# A nanobody against RsfS: what each replacement did at the interface

Our target was the bacterial ribosomal silencing factor RsfS, which binds the large ribosomal subunit and keeps the two subunits from joining. The binder was a nanobody, a single antibody domain that reaches its target mostly through three loops, CDR1 to CDR3.

Target, RsfS: MTVRLSAEHKARQAAQAALEKTAMDVMVLDVQRLSSVTDYFLVCSGKSTTHVQTISEAIREGLKAQGVRPLHAEGVAESGWVLLDYGDVLVHIFLEDTRLYYALERLWGDAPTLSLEA

Starting nanobody: QVQLQESGGGLVQAGGSLRLSCAASGNILKLIIAGWYRQAPGKERELVASIVITGVALYADSVKGRFTISRDNAKNTVYLQMNSLKPEDTAVYYCAAIIMLEPEGDYDPPKIKLYWGQGTQVTVSS

Structure prediction before any mutation:
Amino acid sequence: MTVRLSAEHKARQAAQAALEKTAMDVMVLDVQRLSSVTDYFLVCSGKSTTHVQTISEAIREGLKAQGVRPLHAEGVAESGWVLLDYGDVLVHIFLEDTRLYYALERLWGDAPTLSLEA
Amino acid sequence: QVQLQESGGGLVQAGGSLRLSCAASGNILKLIIAGWYRQAPGKERELVASIVITGVALYADSVKGRFTISRDNAKNTVYLQMNSLKPEDTAVYYCAAIIMLEPEGDYDPPKIKLYWGQGTQVTVSS
């Protein structure tokens, strides 16, 4: 019997998988008050398109090991952006750009962030 | 090279409606994330609504149920339908978008950048 994971647990597991692959600028945004359909955004960056691919694969495999698969995926690592849609969690992986990091904070600046303690 | 052009602002009576448009032009491969922000005199800029390429939308509490953000990916255009407008909605409204640019060469990776529009005034009279 498989226990269904909460949205927060899925978001934290995805963030941990990204951190284990040394993803940069990892943020989990609590968007429950801002969205009726998604509870969390995970945003992070990789240093190269190969690194973006590695982060994407780590997130997919980490959640798959717990019986969770994306509903939709878009983008490819070589384009500098990957989106993994788990329904209640939406994952964005960007090729690193310092200006992009600040832009994301301003776009969703009112959303609380989760603390990502080790 | 990429520009965001807002339109649809103006003066409207309380209870009325306006539709803002934000058209992105230039060498655009994808419009990944777009949003509308507003800044009233003497206040900080605040998020009004944003939309991800999948269609998932976020709304500020103050506009939920009254405003609807949407996008037309074929036209690289984002819309904000504003209904039941109140005087406190008076502000300059800015479009912002994270855009993936077409690469210059066949083997160059695409670049992703943030763009802002110049703003459009919305004034709601009581």

Numbering runs straight along each chain. Structures and outcomes alike were computed, not measured: a prediction model built each complex, and its view of the interface decided how each variant compared.

The site was a greasy surface with polar edges. Target strands supplied F41, W81, L83, L90, F94 and L95; a helix supplied A103, L104, L107 and W108. Around them lay charges, including R33, D85, E96 and R106.

In the starting model, CDR1 placed K30 and I32 on target W81, and I33 on W108. In CDR2, V52 met F41 and L90, while L58 sat among V31, L34, S35, F41 and W108. In CDR3, I98 lay against L100, L104 and L107, and L114 against A103. Framework residue D61 formed a salt bridge with target R33.

## Variant 1: K to P at position 30, I to L at position 98

The first variant changed two loops. K30 in CDR1 had rested on target W81, and I98 in CDR3 on L100, L104 and L107. Binding strength for this double variant seems lower than for the starting design, by the model's estimate, so the start remained the running best. Neither new side chain was placed reliably. Proline lacks lysine's long side chain, which may have cost contact with W81, but the pair could not show which replacement did the harm.

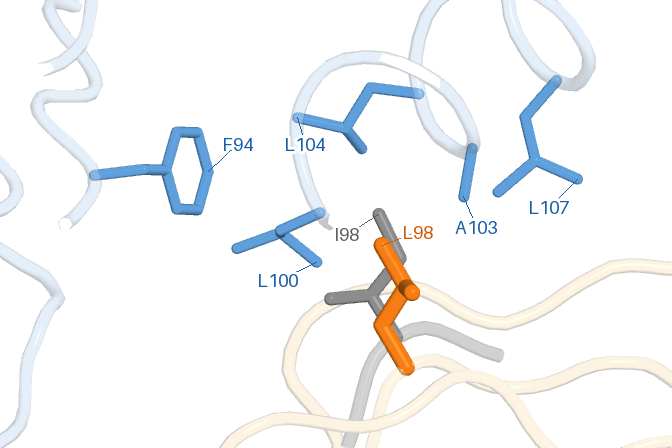
I to L at position 98, near target residues F94, L100, A103, L104 and L107, with the old side chain gray, the new one orange and the target blue. These views use one predicted model apiece and draw its polar contacts as dashes; the text follows the consensus of the predictions, so the two can differ.

## Variant 2: L to G at position 58, Y to G at position 59

Next came two neighbors in CDR2. L58 had filled a pocket lined by target V31, L34, S35, F41 and W108; Y59 had joined L34 backbone to backbone. The double replacement is likely a setback, and the starting design stayed in place. The model gave no dependable position for either glycine. Glycine has no side chain to fill a greasy pocket, a probable reason for the loss, though the two effects were not separated.

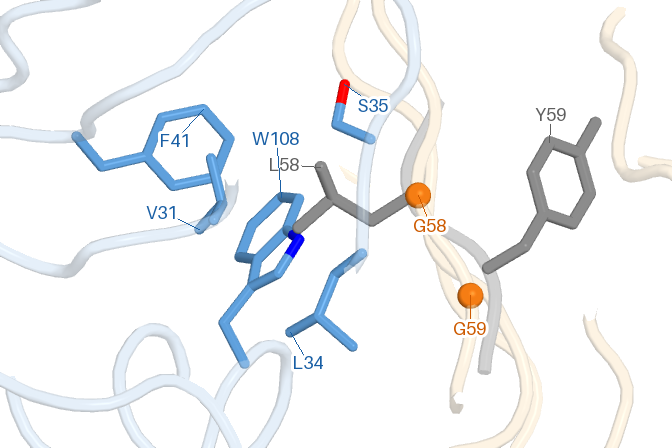
L to G at position 58 and Y to G at position 59, with target residues V31, L34, S35, F41 and W108.

## Variant 3: K to P at position 30, Y to A at position 59

Here proline at position 30 returned, now with alanine at position 59. The old residues were K30, against target W81, and Y59, with its backbone pairing to L34. This mutant should bind the target less avidly than the running best, so the starting design was kept again. Both new residues were poorly resolved in the model. Alanine still has a backbone that could pair with L34, so the listed contacts don't explain the result.

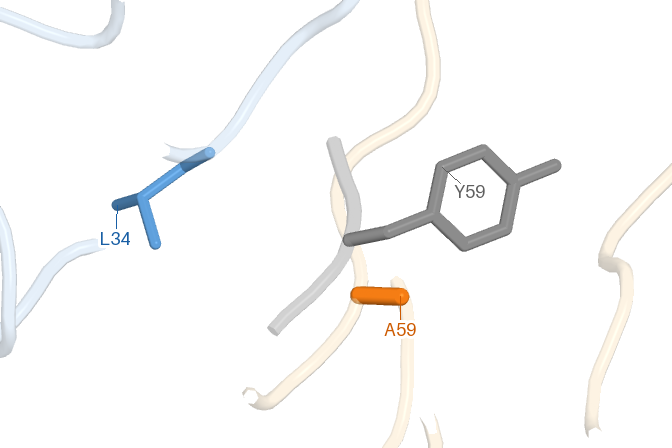
Y to A at position 59, beside target residue L34.

## Variant 4: I to L at position 98

This variant made one replacement from the first pair on its own. I98 had touched target L100, L104 and L107. Against the running best, I to L at position 98 is predicted to leave the binder a better binder, and it became the new running best. L98 now lay against F94, while I33 in CDR1 gained contact with L107. Leucine and isoleucine are equal in size but branch differently, so shape probably mattered here. The result also casts suspicion on proline at position 30 in the first variant.

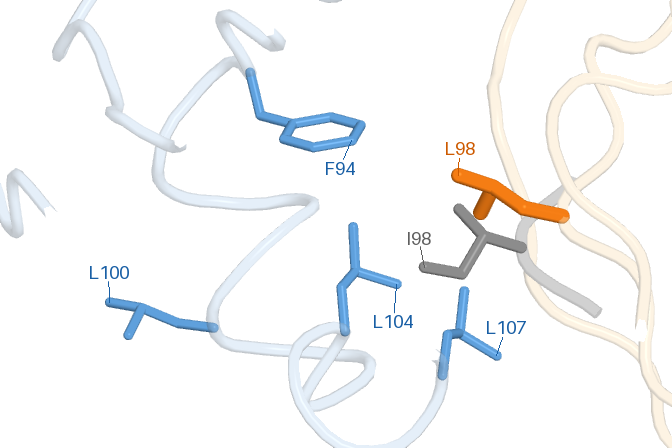
I to L at position 98, with target residues F94, L100, L104 and L107.

## Variant 5: I to T at position 112

In the running best, I112 in CDR3 made only light contact with target G80 and W81. The variant with threonine there engaged the target about as strongly as the running best did, in the model's estimate, and was not carried forward. T112 hydrogen-bonded through its side chain to the backbone of S79, and P109 gained contact with E78, while V52 lost F41. A new polar contact may have offset the lost greasy one.

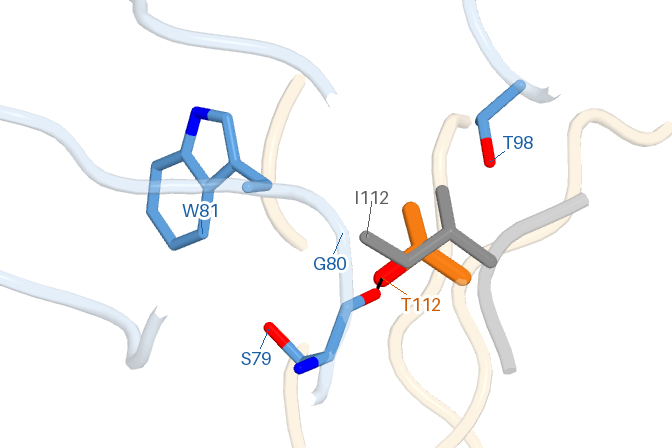
I to T at position 112, with target residues S79, G80, W81 and T98.

## Variant 6: I to V at position 112, L to R at position 114

Position 112 came up again, together with position 114 further along CDR3. I112 still touched G80 and W81 lightly, and L114 rested on target L107. Binding strength for this variant seems far lower than for the running best, which therefore stood. Neither new side chain settled into a trustworthy position. Arginine's charge is a poor match for a greasy neighbor like L107, a likely contributor, but the valine was not tested separately.

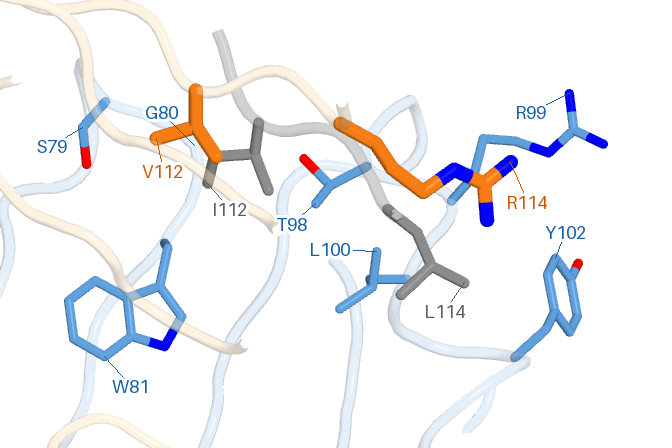
I to V at position 112 and L to R at position 114, with target residues including G80, W81, L100 and Y102.

## Variant 7: L to W at position 114

This time position 114 changed alone, from the leucine that met target L107 to a large aromatic residue. L to W at position 114 is likely a severe setback, and the running best was unchanged. The model could not place W114 with confidence. Tryptophan is greasy, like leucine, but much bulkier, so lack of room is a reasonable suspicion.

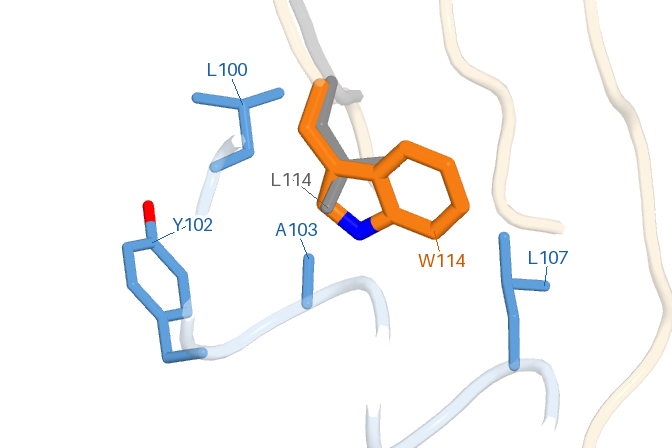
L to W at position 114, with target residues L100, Y102, A103 and L107.

## Variant 8: T to N at position 54, P to R at position 109

This pair joined CDR2 and CDR3. T54 had packed against target L83, and P109 had only brushed E78. The double mutant should bind the target more avidly than the running best, and it took over that role. N54 kept L83 and added a hydrogen bond to D85; R109 lay along L95. Asparagine's polar side chain suits acidic D85, and arginine's length probably helped it reach L95. How much each contributed stayed open.

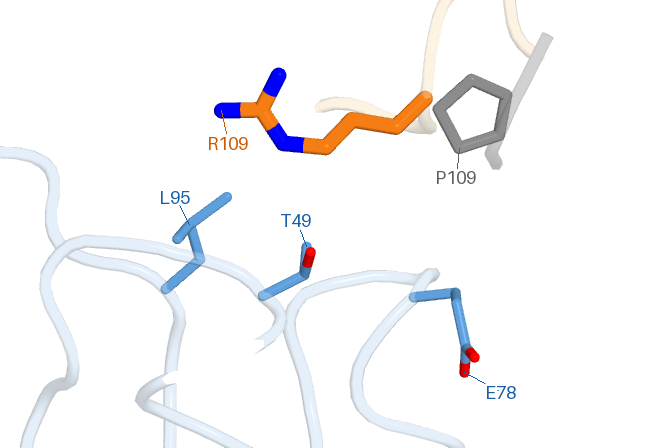
P to R at position 109, with target residues T49, E78 and L95.

## Variant 9: V to L at position 52

V52 in CDR2 had touched target F41 and L90. Against the running best, V to L at position 52 is predicted to leave the binder a much poorer binder, so valine stayed. L52 kept F41 but exchanged L90 for H92. Around it, L47 gained W108, S50 lost its hydrogen bond to W108, and V56 lost F41. The slightly larger side chain may have disturbed its neighbors.

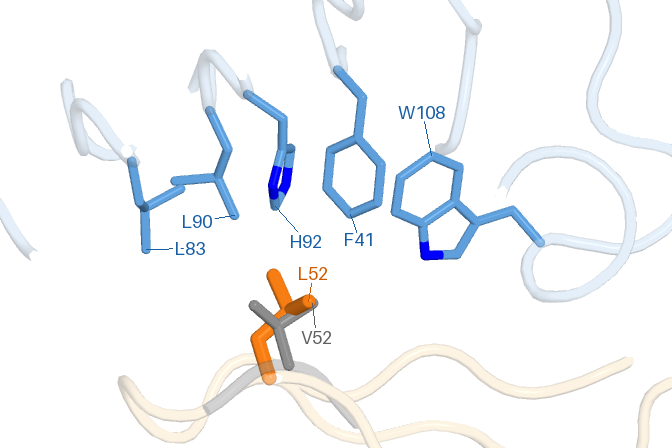
V to L at position 52, with target residues F41, L83, L90, H92 and W108.

## Variant 10: P to G at position 103

P103 sat in CDR3 without any steady contact with the target. The glycine variant engaged the target about as strongly as the running best did, as far as the model could tell, and was set aside. G103 had no steady target contact either. That absence of contact is the likely reason so little changed.

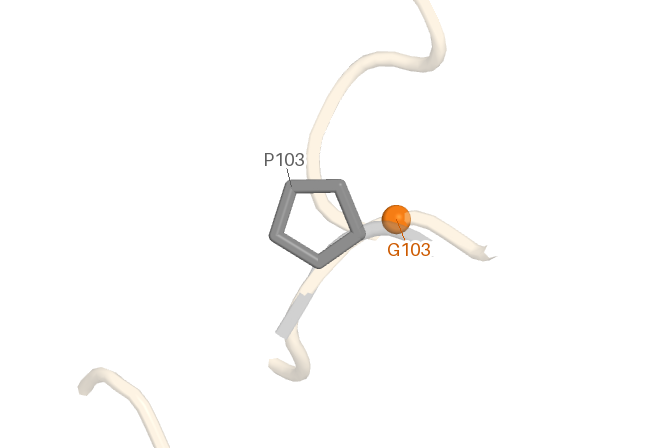
P to G at position 103, where no target residue is close enough to be drawn.

## Variant 11: L to F at position 58, R to D at position 109

L58 still occupied its pocket of V31, L34, S35, F41 and W108, and R109 lay on target L95. Binding strength for this double variant seems far lower than for the running best, which was retained. Neither replacement had a reliable position. Aspartate is shorter than arginine and carries the opposite charge, which may have hurt near acidic E78, but phenylalanine at position 58 was an equally plausible culprit.

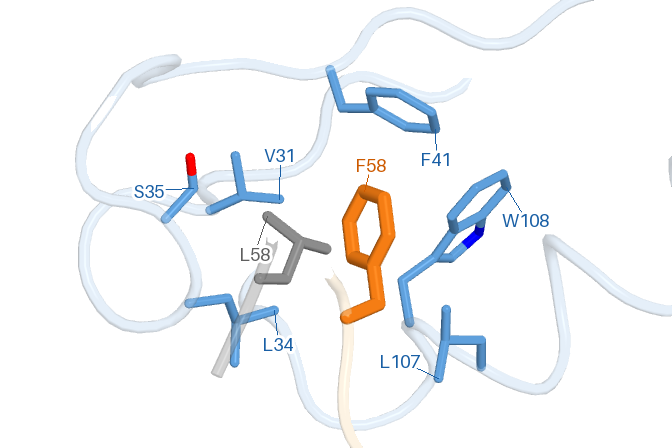
L to F at position 58, with target residues V31, L34, S35, F41, L107 and W108.

## Variant 12: R to T at position 109, L to F at position 114

R109 had packed on target L95, and L114 on A103 and L107. This pair is likely a setback, and the running best carried on. T109 only grazed E78 and S79, while F114 kept both of leucine's contacts. Elsewhere, L47 gained W108 and G109, I112 gained L100, and S50 lost its hydrogen bond to W108. Threonine is too short to replace arginine's reach to L95, one possible cause among these shifts.

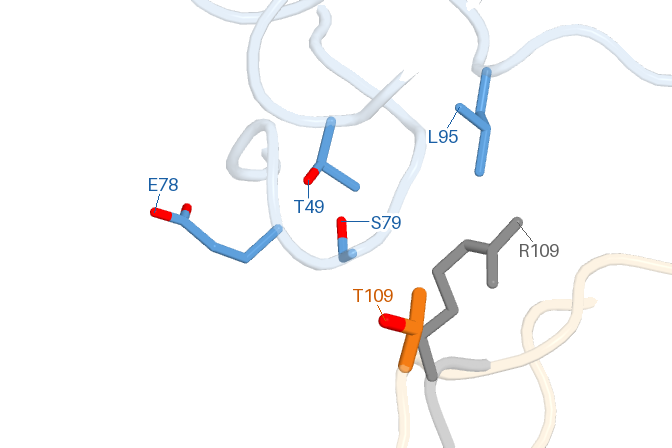
R to T at position 109, with target residues T49, E78, S79 and L95.

## Variant 13: L to F at position 58

Now phenylalanine at position 58 stood alone, replacing the leucine held among V31, L34, S35, F41 and W108. The mutant should bind the target far less avidly than the running best, which remained. F58 had no dependable placement. Its larger, rigid ring probably suited the pocket poorly. Since this replacement was costly by itself, the earlier pair with aspartate said little about position 109.

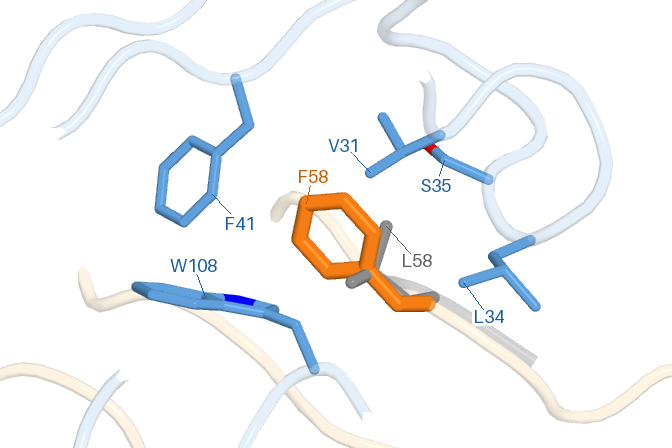
L to F at position 58, with target residues V31, L34, S35, F41 and W108.

## Variant 14: I to V at position 32, L to I at position 58

Both changes were modest in size. I32 had packed on target W81, and L58 on its usual five residues. Against the running best, the pair is predicted to leave the binder a much poorer binder, and neither was kept. V32 still met W81; I58 held L34, S35, F41 and W108 but lost V31. V56 gained V37 and T38. With so much contact preserved, the list doesn't account for so large a drop.

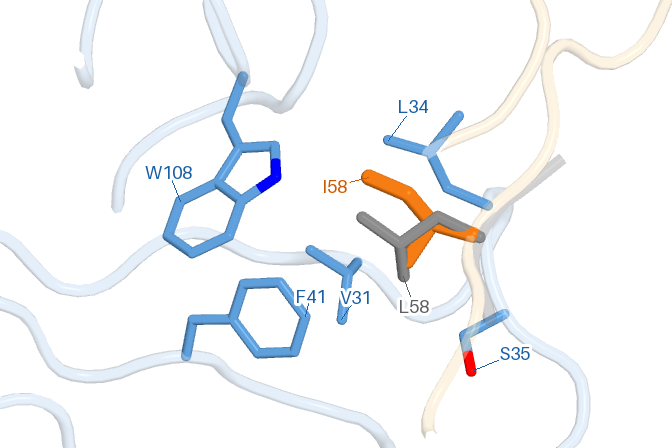
L to I at position 58, with target residues V31, L34, S35, F41 and W108.

## Variant 15: I to W at position 32, N to M at position 54

I32 rested on target W81, while N54 packed on L83 and hydrogen-bonded to D85. The double variant engaged the target far less strongly than the running best did, by prediction, so both old residues stayed. The model was unsure where either new side chain went. Methionine's greasy side chain cannot replace asparagine's hydrogen bond to D85, which may explain part of the loss; tryptophan's share is unknown.

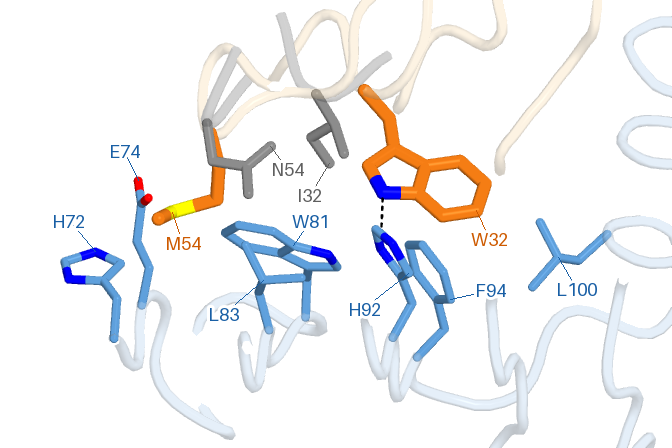
I to W at position 32 and N to M at position 54, with target residues including W81, L83, H92 and F94.

## Variant 16: M to Q at position 100, K to P at position 113

M100 had packed on target S79 and W81, and K113 had put its positive charge near R99. Binding strength for this variant seems higher than for the running best, and it became the new one. Q100 hydrogen-bonded to S79, both side chain and backbone; P113 had no steady contact. V52 gained L83, R109 reached the backbone of E96, and P110 gained G80. Glutamine's polarity suits S79, and removing a like charge near R99 may also have helped, but the two were never separated.

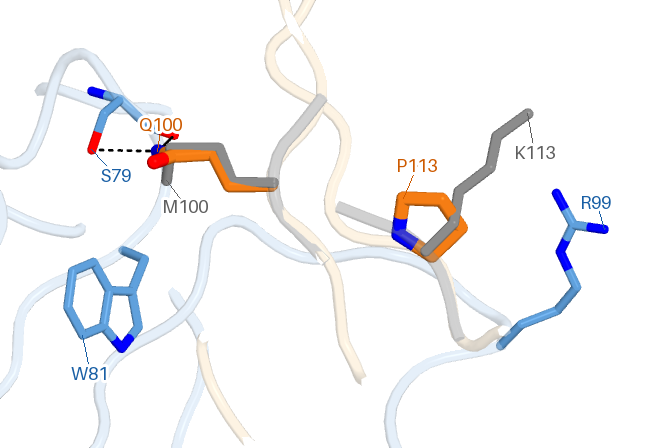
M to Q at position 100 and K to P at position 113, with target residues S79, W81 and R99.

## The final design

The last variant was the overall best, predicted to bind far better than the start. It carried N54, L98, Q100, R109 and P113.

Final nanobody: QVQLQESGGGLVQAGGSLRLSCAASGNILKLIIAGWYRQAPGKERELVASIVINGVALYADSVKGRFTISRDNAKNTVYLQMNSLKPEDTAVYYCAALIQLEPEGDYDRPKIPLYWGQGTQVTVSS

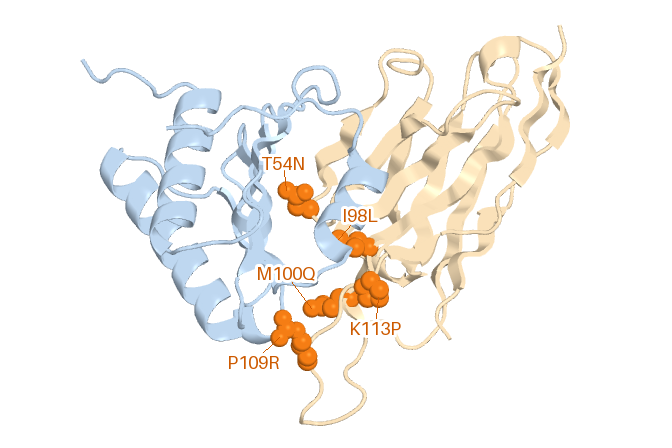
The whole final complex, target pale blue and binder pale orange, with side chains that differ from the start as orange spheres.

## What this target wants from a binder

The predictions favor a greasy core with well-placed polar contacts at its edge. Position 58 wants leucine: phenylalanine alone was very costly, and glycine and isoleucine both appeared in losing pairs. Position 52 favors valine over leucine. Position 114 favors leucine; tryptophan alone was very costly, while arginine and phenylalanine lost only in company. At position 98, leucine beat isoleucine by itself, the clearest single gain.

Around that core, the predictions favor asparagine at position 54, facing D85, glutamine at position 100, facing S79, and arginine at position 109, lying on L95 and, in the final model, forming a salt bridge with E96. All three arrived in pairs, so their individual worth is uncertain. The same goes for losing lysine at position 113, near R99.

Isoleucine at position 32, on W81, looks worth keeping, though both of its replacements had partners. Proline at position 30 is best avoided, on indirect evidence. Positions 103 and 112 look more forgiving, at least toward glycine and threonine respectively. Above all, the predictions advise against adding bulk to the core or assuming that similar greasy side chains are interchangeable.